# Nanobody mutations against an Enterococcus PTS EIIA type-2 domain

Target, PTS EIIA type-2 domain-containing protein from Enterococcus (possibly one domain of it): MNASPLYQIFLDRELISKQQVYQFIAETAVPLLTTKEKGQIVDSFIAREKIGNNQIADQVVLPHLENSLLKKSEIYLIRLKEEMQEWTKDIQNIKLIIVILLKEDETFEEKKEISNFTRKLADEQFLEKLLTLKTEADFYKEIQKNEEEK
Starting nanobody (VHH), the first running best: QVQLVESGGGVVQTGDSLMLSCTVSGHTLSTFNSGWFRQTPRKQREFVAAIDKDGELTIYGNSVKGRFTVSRDNAKNMVYLRMNSLKPEDTAVYFCAVSPILSVLIAIKTDYAYWGQGTQVTVSS

Structure prediction before any mutation:
């Protein structure tokens, strides 16, 4: 089976601050854009934080945005090598960053696929498995596991 | 401010149908995604169903898929949950919630900004 283009998995990353994570996401998602445009992506993540808490479970945050600068929708699963002690003053000890990048005017079929993935995020057991899996192949297997339940 | 009031709960028999309504006031519903959650005394609040602001995307929890239908009427500022083939396991307090955030995250309870007080549904054997 080939890897889905929707998902990118980054294991054992050495990112030590929220700013480094947001910059990494912008560099990965829109590598051909200018430094100013990448900064606009980072600013959009920061603006979302003012609306509400991105933490969805112990050790897990879900930064997300919809933005016209994105050419495709993606889901990043970033697990850090070491826990980040402080994401914000109110969010501590983060190990897994799950990122939803939604392009504007995305198709219904793609939105449905992303929404089915986000339904799994409501399952704390699923998140606990992602915190411990060792390989990208195991992440892909877990993401696709039990999708046959209709 | 934004207020949500659920109605339509009650005591029913196994196999019955019931429709819950959620009235949203203080803001137009058309800018919000809407969701239904439920809670029993010994468990965490569980996702039931959600519908995006345009009514195009719906998501259901595994335990209710095929039996429940979420819908909305933006002109009336109302969200609905039609519950068919009810089982004793569906007994819970049902909460309506709305979120101005990304439509693909409608199953994530932490993204819901406004919540109703809940309505009790009890399904007898």

## The site and the starting interface

PTS EIIA domains pass phosphate along the bacterial system that imports and phosphorylates sugars. Both the structures and the verdicts on this page are computed; no binding has been measured.

Numbering is sequential along each chain shown, so nanobody positions may not match the usual antibody schemes.

The site on the target mixes greasy and charged side chains. Leu102 and Ile114 offer hydrophobic surface, as does Leu121, while Arg48, Lys111, Lys112 and Arg119 bring positive charge. His64, Ser115 and Thr118 add polar character.

The nanobody meets this surface mostly through CDR3. In the starting model, its Val104 sits against the target's Leu102, Lys111 and Ile114, its Ile108 against Thr118 and Leu121, and its Asp111 forms a salt bridge with Arg48. CDR2 contributes Leu57 and Ile59, and two framework residues, Phe47 and Asn62, both reach Arg119.

## Trial 1: Ala107His

Ala107 is a small CDR3 residue that rests against the target's Arg119. The mutation replaces it with a larger, polar, aromatic side chain.

Predicted binding is weaker, and the running best stays as it is. His107 does find a new partner: its side chain hydrogen-bonds to the backbone of the target's Thr118 and lies against that residue. Its contact with Arg119 goes, however, and so do some made by its neighbors: Leu57 with Lys112, Ile59 with Ser115, and Ile108 with Leu121. The added bulk probably costs more nearby than the new hydrogen bond returns.

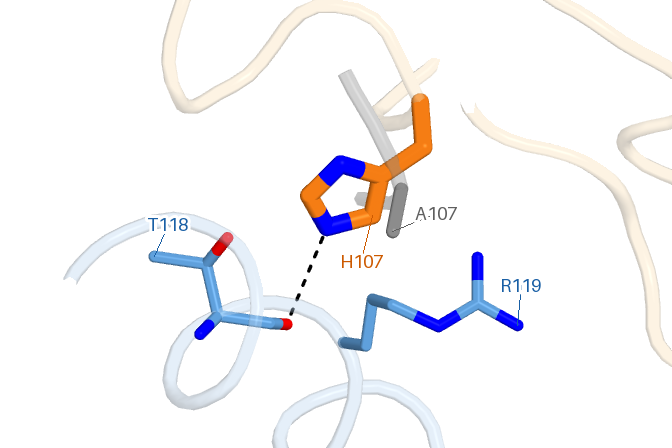
Close-up of Ala107His, with the old side chain in gray, the new one in orange and the target's Thr118 and Arg119 in blue. The close-ups each come from a single predicted structure, whose polar contacts are dashed; the description keeps to bonds found in a majority of the models.

## Trial 2: Ile59Trp + Leu102Arg

Ile59, in CDR2, contacts the target's Ser115 and Arg119. Leu102, in CDR3, contacts the target's His64 and Leu65. One mutation brings in a large aromatic ring, the other a long, positively charged side chain.

Predicted binding is much weaker, so neither mutation is kept. The model does not place the variant reliably, and new contacts cannot be read from it. Arg102 puts a charge where a greasy side chain was, which may hurt, but the pair alone cannot say which mutation matters more.

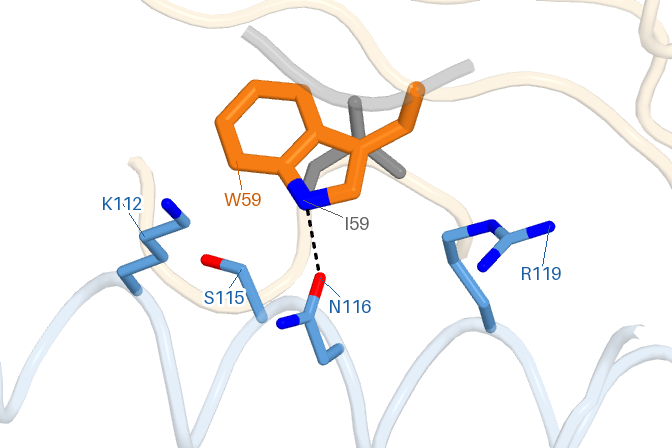
Close-up of Ile59Trp, with the target's Lys112, Ser115, Asn116 and Arg119.

## Trial 3: Val104His + Leu105Asp

Both residues are hydrophobic and sit side by side in CDR3. Val104 touches the target's Leu102, Lys111 and Ile114, and its backbone hydrogen-bonds to Thr118. Leu105 touches His64 and Thr118.

Predicted binding is much weaker, and the running best is unchanged. Again there is no trustworthy placement from which to read contacts. Two greasy side chains give way to polar ones, one of them charged, which probably suits the hydrophobic part of this surface poorly. The two effects are not separated here.

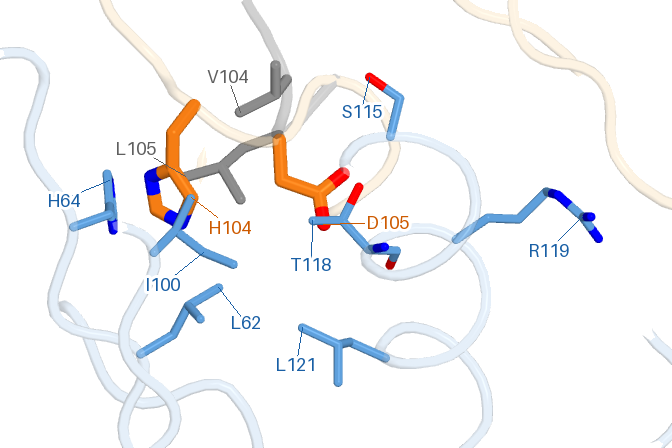
Val104His and Leu105Asp laid onto the earlier design's pose, near the target's Leu62, His64, Ile100, Ser115, Thr118, Arg119 and Leu121.

## Trial 4: Val104Asp

This mutation tests position 104 alone. With the target's Lys111 beside Val104, a negative charge might seem attractive; with Leu102 and Ile114 also there, it might not.

Predicted binding is much weaker, and Val104 stays. The model gives no dependable view of what Asp104 touches. The likely reading is that a charged side chain is a poor replacement for valine beside Leu102 and Ile114, and that a nearby lysine is not enough to make up for it.

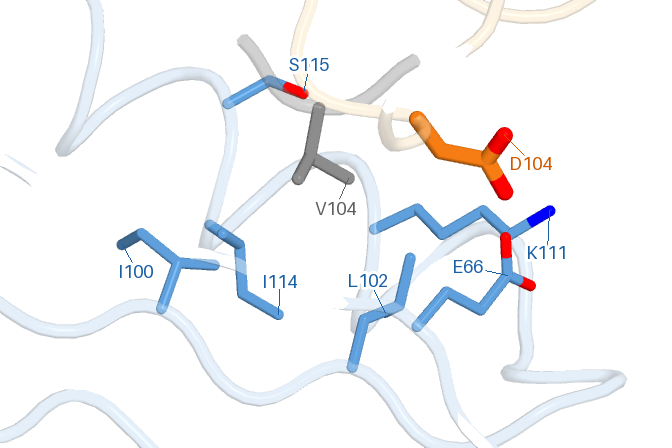
Val104Asp laid onto the earlier design's pose, near the target's Glu66, Ile100, Leu102, Lys111, Ile114 and Ser115.

## Trial 5: Ile59Trp

The tryptophan from Trial 2 returns, now without Leu102Arg. The residue it replaces, Ile59, lies against the target's Ser115 and Arg119.

Predicted binding is weaker, though the drop is smaller than for the earlier pair. Ile59 is kept. The variant's placement is too uncertain to show where Trp59 goes, but the likely problem is size, since tryptophan is much larger than isoleucine. Comparison with Trial 2 also suggests that Leu102Arg adds harm of its own.

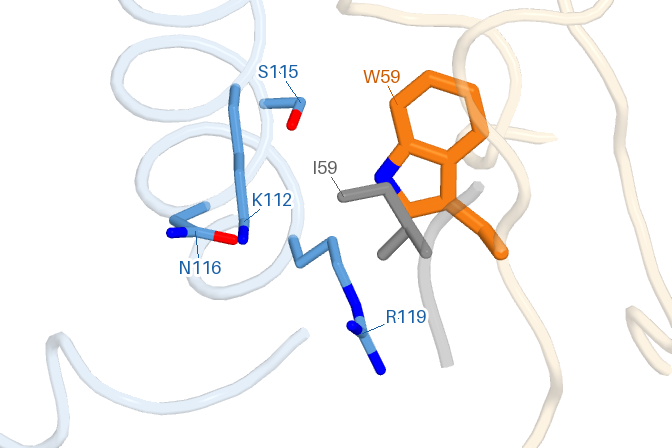
Close-up of Ile59Trp alone, with the target's Lys112, Ser115, Asn116 and Arg119.

## Trial 6: Ile59Thr + Val104Gln

Two hydrophobic residues become polar but uncharged. Ile59 contacts the target's Ser115 and Arg119; Val104 contacts Leu102, Lys111 and Ile114, with its backbone bonded to Thr118.

Predicted binding is much weaker, and both original residues remain. No reliable contacts can be assigned to Thr59 or Gln104. Loss of greasy character is a reasonable suspect at both positions, though the pair does not divide the blame.

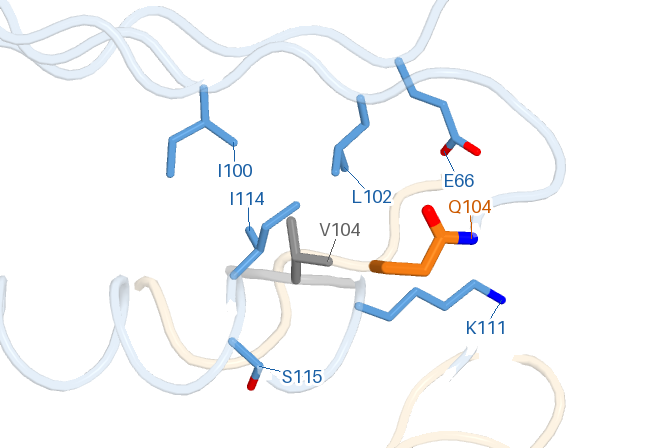
Close-up of Val104Gln, with the target's Glu66, Ile100, Leu102, Lys111, Ile114 and Ser115.

## Trial 7: Val104Asn + Thr110Tyr

Val104 has the contacts described above. Thr110, further along CDR3, only grazes the target's Asn53, Gln55 and Ile56. Here valine becomes a polar amide, and threonine becomes a large aromatic residue.

Predicted binding is much weaker, so the running best is still the starting design. The predicted complex is too uncertain to show new contacts. Asn104 fits the pattern of polar replacements faring badly beside Leu102 and Ile114, but Tyr110 may contribute as well.

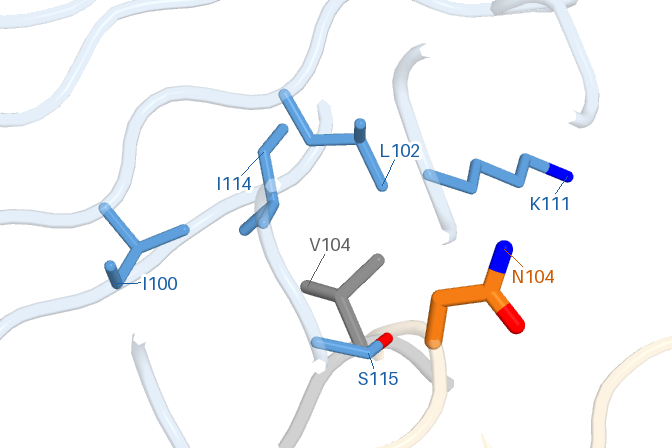
Val104Asn laid onto the earlier design's pose, near the target's Ile100, Leu102, Lys111, Ile114 and Ser115.

## Trial 8: Leu57Met + Asp111Glu

Leu57, in CDR2, lies against the target's Lys112 and Ser115. Asp111, near the end of CDR3, holds a salt bridge with Arg48. Both mutations are conservative: one hydrophobic side chain for another, and one acid for a slightly longer one.

Predicted binding is much stronger, and the pair becomes the new running best. Met57 now contacts Phe108, Lys111 and Lys112. Glu111 keeps the salt bridge with Arg48 and adds packing and a hydrogen bond with His64. The longer acid may help by reaching both partners, but the gain belongs to the pair, as neither mutation is tested alone.

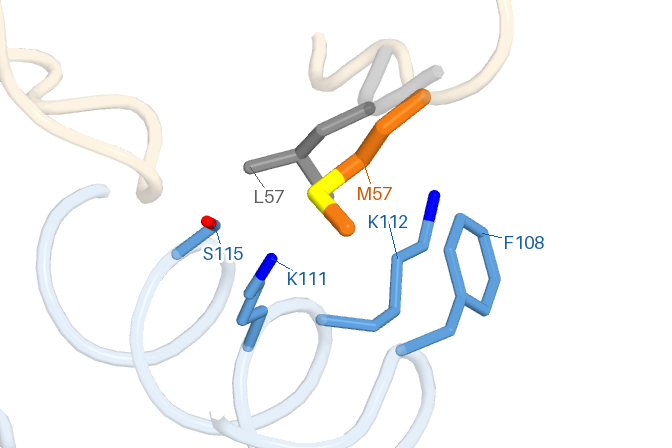
Close-up of Leu57Met, with the target's Phe108, Lys111, Lys112 and Ser115.

## Trial 9: Leu105Asn + Ile106Val

In the running best, the backbone of Leu105 hydrogen-bonds to the target's Ser115 and Thr118. Ile106 makes only light contact with Ile100 and Thr118. The first mutation swaps a greasy side chain for a polar one; the second trims a hydrophobic one.

Predicted binding is much weaker, and neither mutation is carried forward. The variant has no dependable placement. Leu105Asn is the larger chemical change, but the listed contacts of Leu105 come from its backbone, so they do not explain the result.

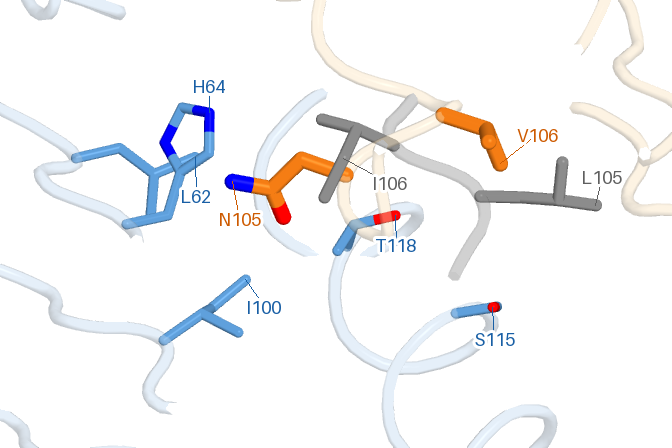
Leu105Asn and Ile106Val laid onto the earlier design's pose, near the target's Leu62, His64, Ile100, Ser115 and Thr118.

## Trial 10: Ile106Phe + Ile108Leu

Ile106 still touches the target's Ile100 and Thr118 only lightly. Ile108 is better anchored, against Ile56, Leu121 and Ala122. Both mutations keep the side chains hydrophobic but change their size or shape.

Predicted binding is much weaker, and both isoleucines stay. Phe106 has no lasting contact with the target, while Leu108 keeps Leu121 and Ala122 but loses Ile56. The bulk of phenylalanine may be hard to accommodate, although Leu108 could share the blame.

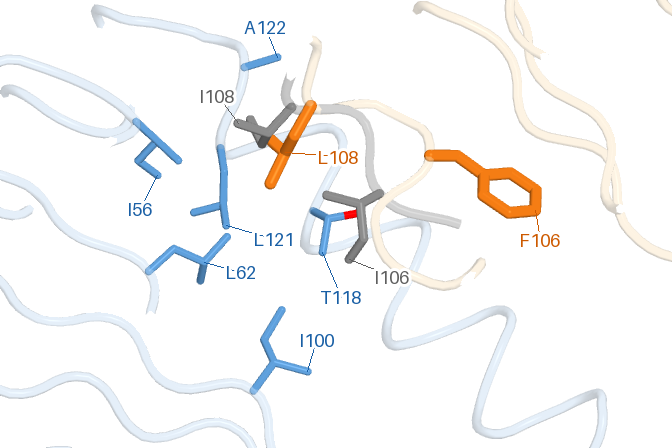
Close-up of Ile108Leu and Ile106Phe, with the target's Ile56, Leu62, Ile100, Thr118, Leu121 and Ala122.

## Trial 11: Ile108Val

Position 108 is now changed alone. Ile108 contacts the target's Ile56, Leu121 and Ala122, and valine is a slightly smaller side chain of the same greasy kind.

Predicted binding is stronger, and Val108 joins the running best. It keeps Ile56 and Leu121 and gives up Ala122. Fewer contacts do not explain a gain; a slightly easier fit for the smaller side chain is possible, but the model does not show it directly.

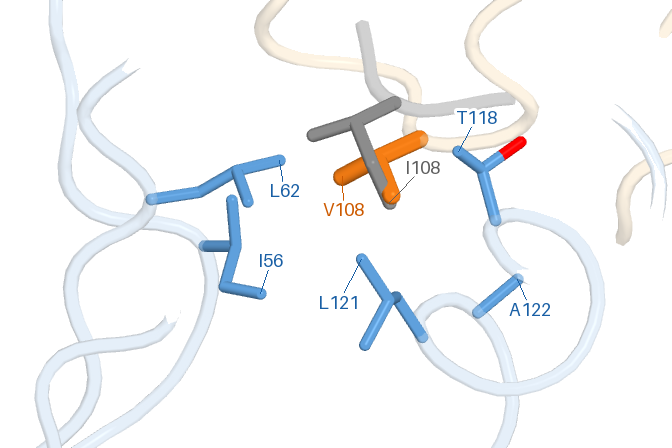
Close-up of Ile108Val, with the target's Ile56, Leu62, Thr118, Leu121 and Ala122.

## Trial 12: Leu102Ile + Glu111Gln

The nanobody's Leu102 contacts the target's His64 and the target's own Leu102. Glu111 has its salt bridge with Arg48 and its contacts with His64. The mutations exchange one hydrophobic residue for another and remove a negative charge.

Predicted binding is about the same, so the running best does not change. Ile102 keeps both partners and adds Glu66. Gln111 cannot form the salt bridge, but its side chain still hydrogen-bonds to His64 and gains a bond to the backbone of Asn53. These new contacts may offset the lost charge pairing.

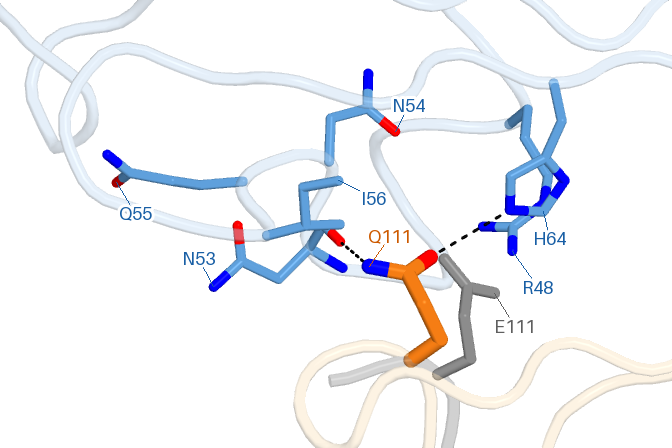
Close-up of Glu111Gln, with the target's Arg48, Asn53, Asn54, Gln55, Ile56 and His64.

## Trial 13: Met57Leu + Glu111Gln

Glutamine is tried again at 111, this time with position 57 returned to its original leucine. Met57 contacts the target's Phe108, Lys111 and Lys112; Glu111 pairs with Arg48 and His64.

Predicted binding is stronger, and both mutations enter the running best. Leu57 keeps all three of methionine's partners. Gln111 bonds through its side chain to the backbone of Asn53 and lies against Ile56, leaving Arg48 and His64. Elsewhere, the backbone of Ile101 gains a hydrogen bond to Arg48, and Ile106 now meets Leu62. These gains may outweigh the lost salt bridge, but the credit stays with the pair.

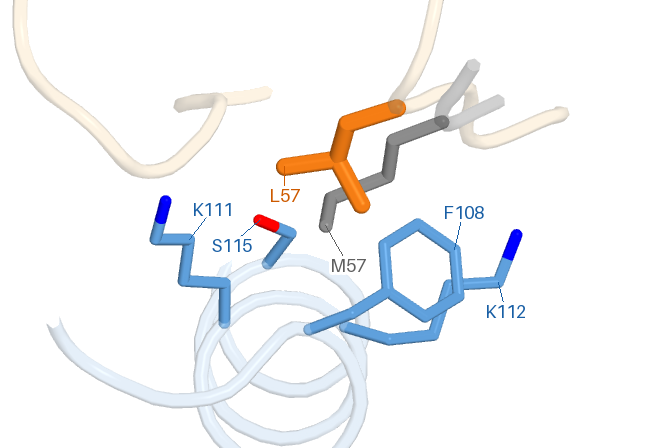
Close-up of Met57Leu, with the target's Phe108, Lys111, Lys112 and Ser115.

## Trial 14: Val104Trp

Earlier replacements at 104 are polar; this one is large and aromatic. Val104 lies against the target's Leu102, Lys111 and Ile114.

Predicted binding is weaker, and valine stays. Trp104 keeps Leu102 and Ile114, loses Lys111, and gains His64 and Ile100. Meanwhile, the backbone hydrogen bonds from Ile101 to Arg48 and from Ser103 to Glu66 disappear, as does the nanobody's Leu102 contact with the target's Leu102. The larger ring probably disturbs the neighboring loop.

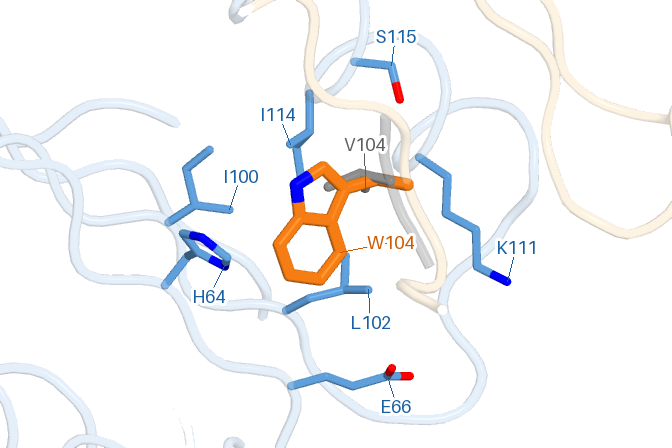
Close-up of Val104Trp, with the target's His64, Glu66, Ile100, Leu102, Lys111, Ile114 and Ser115.

## Trial 15: Val108Asp

Val108 contacts the target's Ile56 and Leu121, both hydrophobic. Aspartate is similar in size but carries a negative charge.

Predicted binding is much weaker, and Val108 is retained. Asp108 still touches Ile56 but loses Leu121, and the nearby Gln111 also loses its contact with Ile56. A charge facing greasy partners is the likely cause.

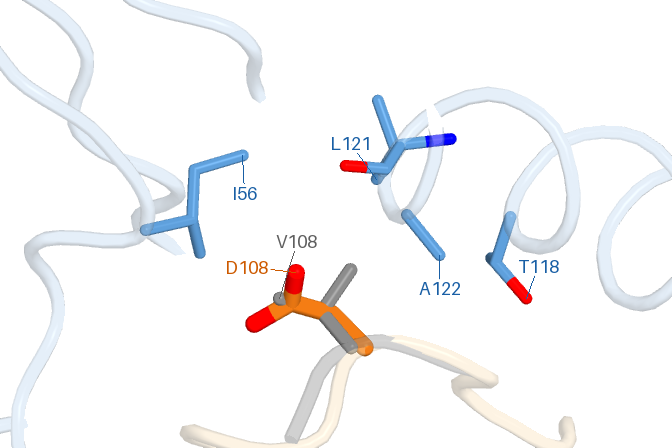
Close-up of Val108Asp, with the target's Ile56, Thr118, Leu121 and Ala122.

## Trial 16: Ile106Ala + Val108Thr

Ile106 now contacts the target's Leu62, His64 and Thr118, and Val108 contacts Ile56 and Leu121. One mutation removes most of a side chain; the other makes a side chain of similar size more polar.

Predicted binding is weaker, and the running best stands. Ala106 only brushes Thr118, whereas Thr108 keeps both of valine's partners. Thr110 gains Asn53, but three contacts vanish elsewhere: Phe47 with Arg119, and the backbone bonds from Thr58 to Lys112 and from Ile101 to Arg48. The shrunken side chain at 106 is a plausible contributor, though Val108Thr is not ruled out.

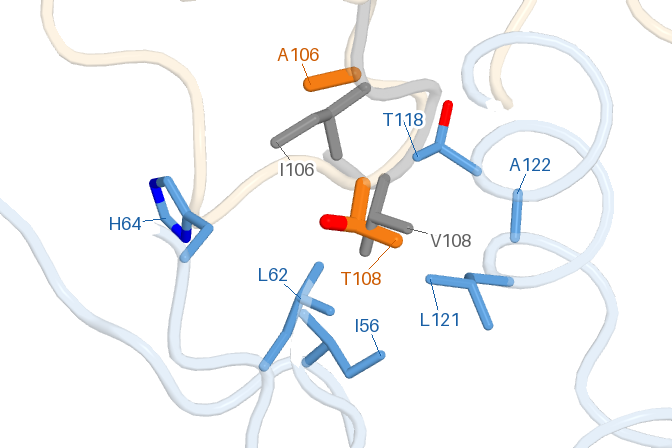
Close-up of Val108Thr and Ile106Ala, with the target's Ile56, Leu62, His64, Thr118, Leu121 and Ala122.

## Trial 17: Ile59Leu

Ile59 contacts the target's Ser115, Asn116 and Arg119. Leucine has the same number of carbons and stays hydrophobic, but branches differently.

Predicted binding is about the same, and isoleucine remains. Leu59 keeps all three partners. Losses appear around it: Phe47 and Asn62 no longer contact Arg119, and the Thr58 backbone bond to Lys112 is gone. Similar size and greasiness probably explain why the swap is tolerated, even with those losses.

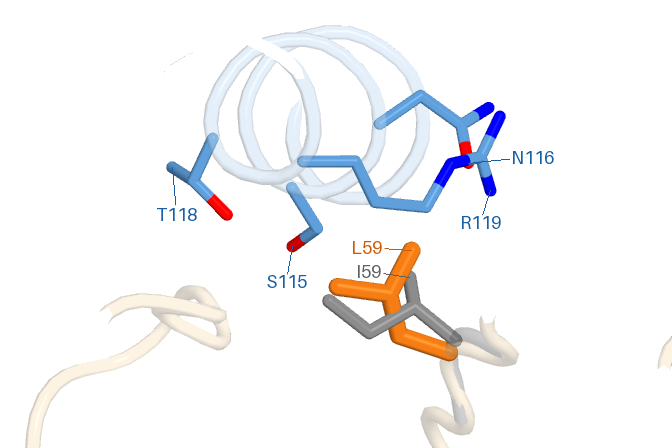
Close-up of Ile59Leu, with the target's Ser115, Asn116, Thr118 and Arg119.

## The final design

The overall best is the design that emerges from Trial 13. It differs from the start at two positions, Ile108Val and Asp111Gln, since position 57 passes through methionine and returns to leucine. Its predicted binding is much stronger than the starting design's, and its modelled interface is confident.

Final nanobody: QVQLVESGGGVVQTGDSLMLSCTVSGHTLSTFNSGWFRQTPRKQREFVAAIDKDGELTIYGNSVKGRFTVSRDNAKNMVYLRMNSLKPEDTAVYFCAVSPILSVLIAVKTQYAYWGQGTQVTVSS

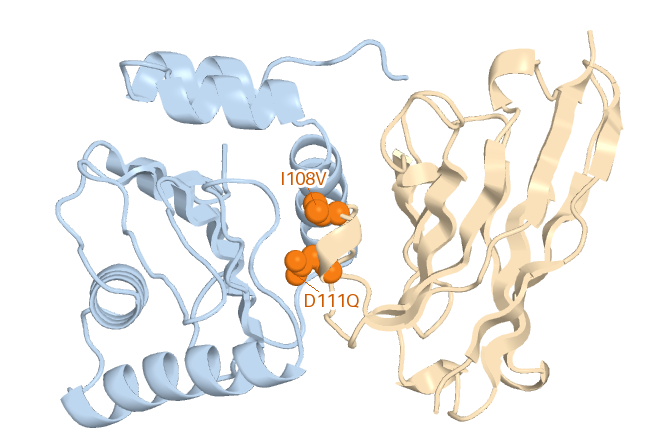
The whole final complex, with the target in pale blue, the nanobody in pale orange and the side chains that differ from the start as orange spheres.

## What this target wants from a binder

The predictions favor a hydrophobic CDR3 core. Position 104 faces the target's Leu102, Lys111 and Ile114, and valine suits it best among the residues tried. Aspartate alone is much worse and tryptophan alone is worse; histidine, glutamine and asparagine also fare badly, but always with a second mutation.

Position 108 meets Ile56 and Leu121 and favors a compact, greasy side chain. Valine improves on isoleucine, while aspartate is strongly disfavored. Leucine and threonine appear only in losing pairs, so their own effects remain open.

Position 59, beside Ser115, Asn116 and Arg119, accepts isoleucine or leucine but not tryptophan. Position 57 works with leucine or methionine near Lys111 and Lys112. At 102, leucine and probably isoleucine are suitable, while arginine looks harmful.

At 111, the predictions favor a polar side chain that can reach the loop around Asn53 or pair with Arg48. Glutamine serves in the final design without a salt bridge, though its benefit is never isolated. Small Ala107 is better left alone than enlarged to histidine. Leu105 and Ile106 are also safest unchanged, with the caution that every test of them involves a paired mutation.

The main things to avoid are charge against the greasy patches and excess bulk where the loop already fits closely. A new contact is not enough by itself: His107 and Trp104 both gain partners, yet both are predicted to bind more weakly.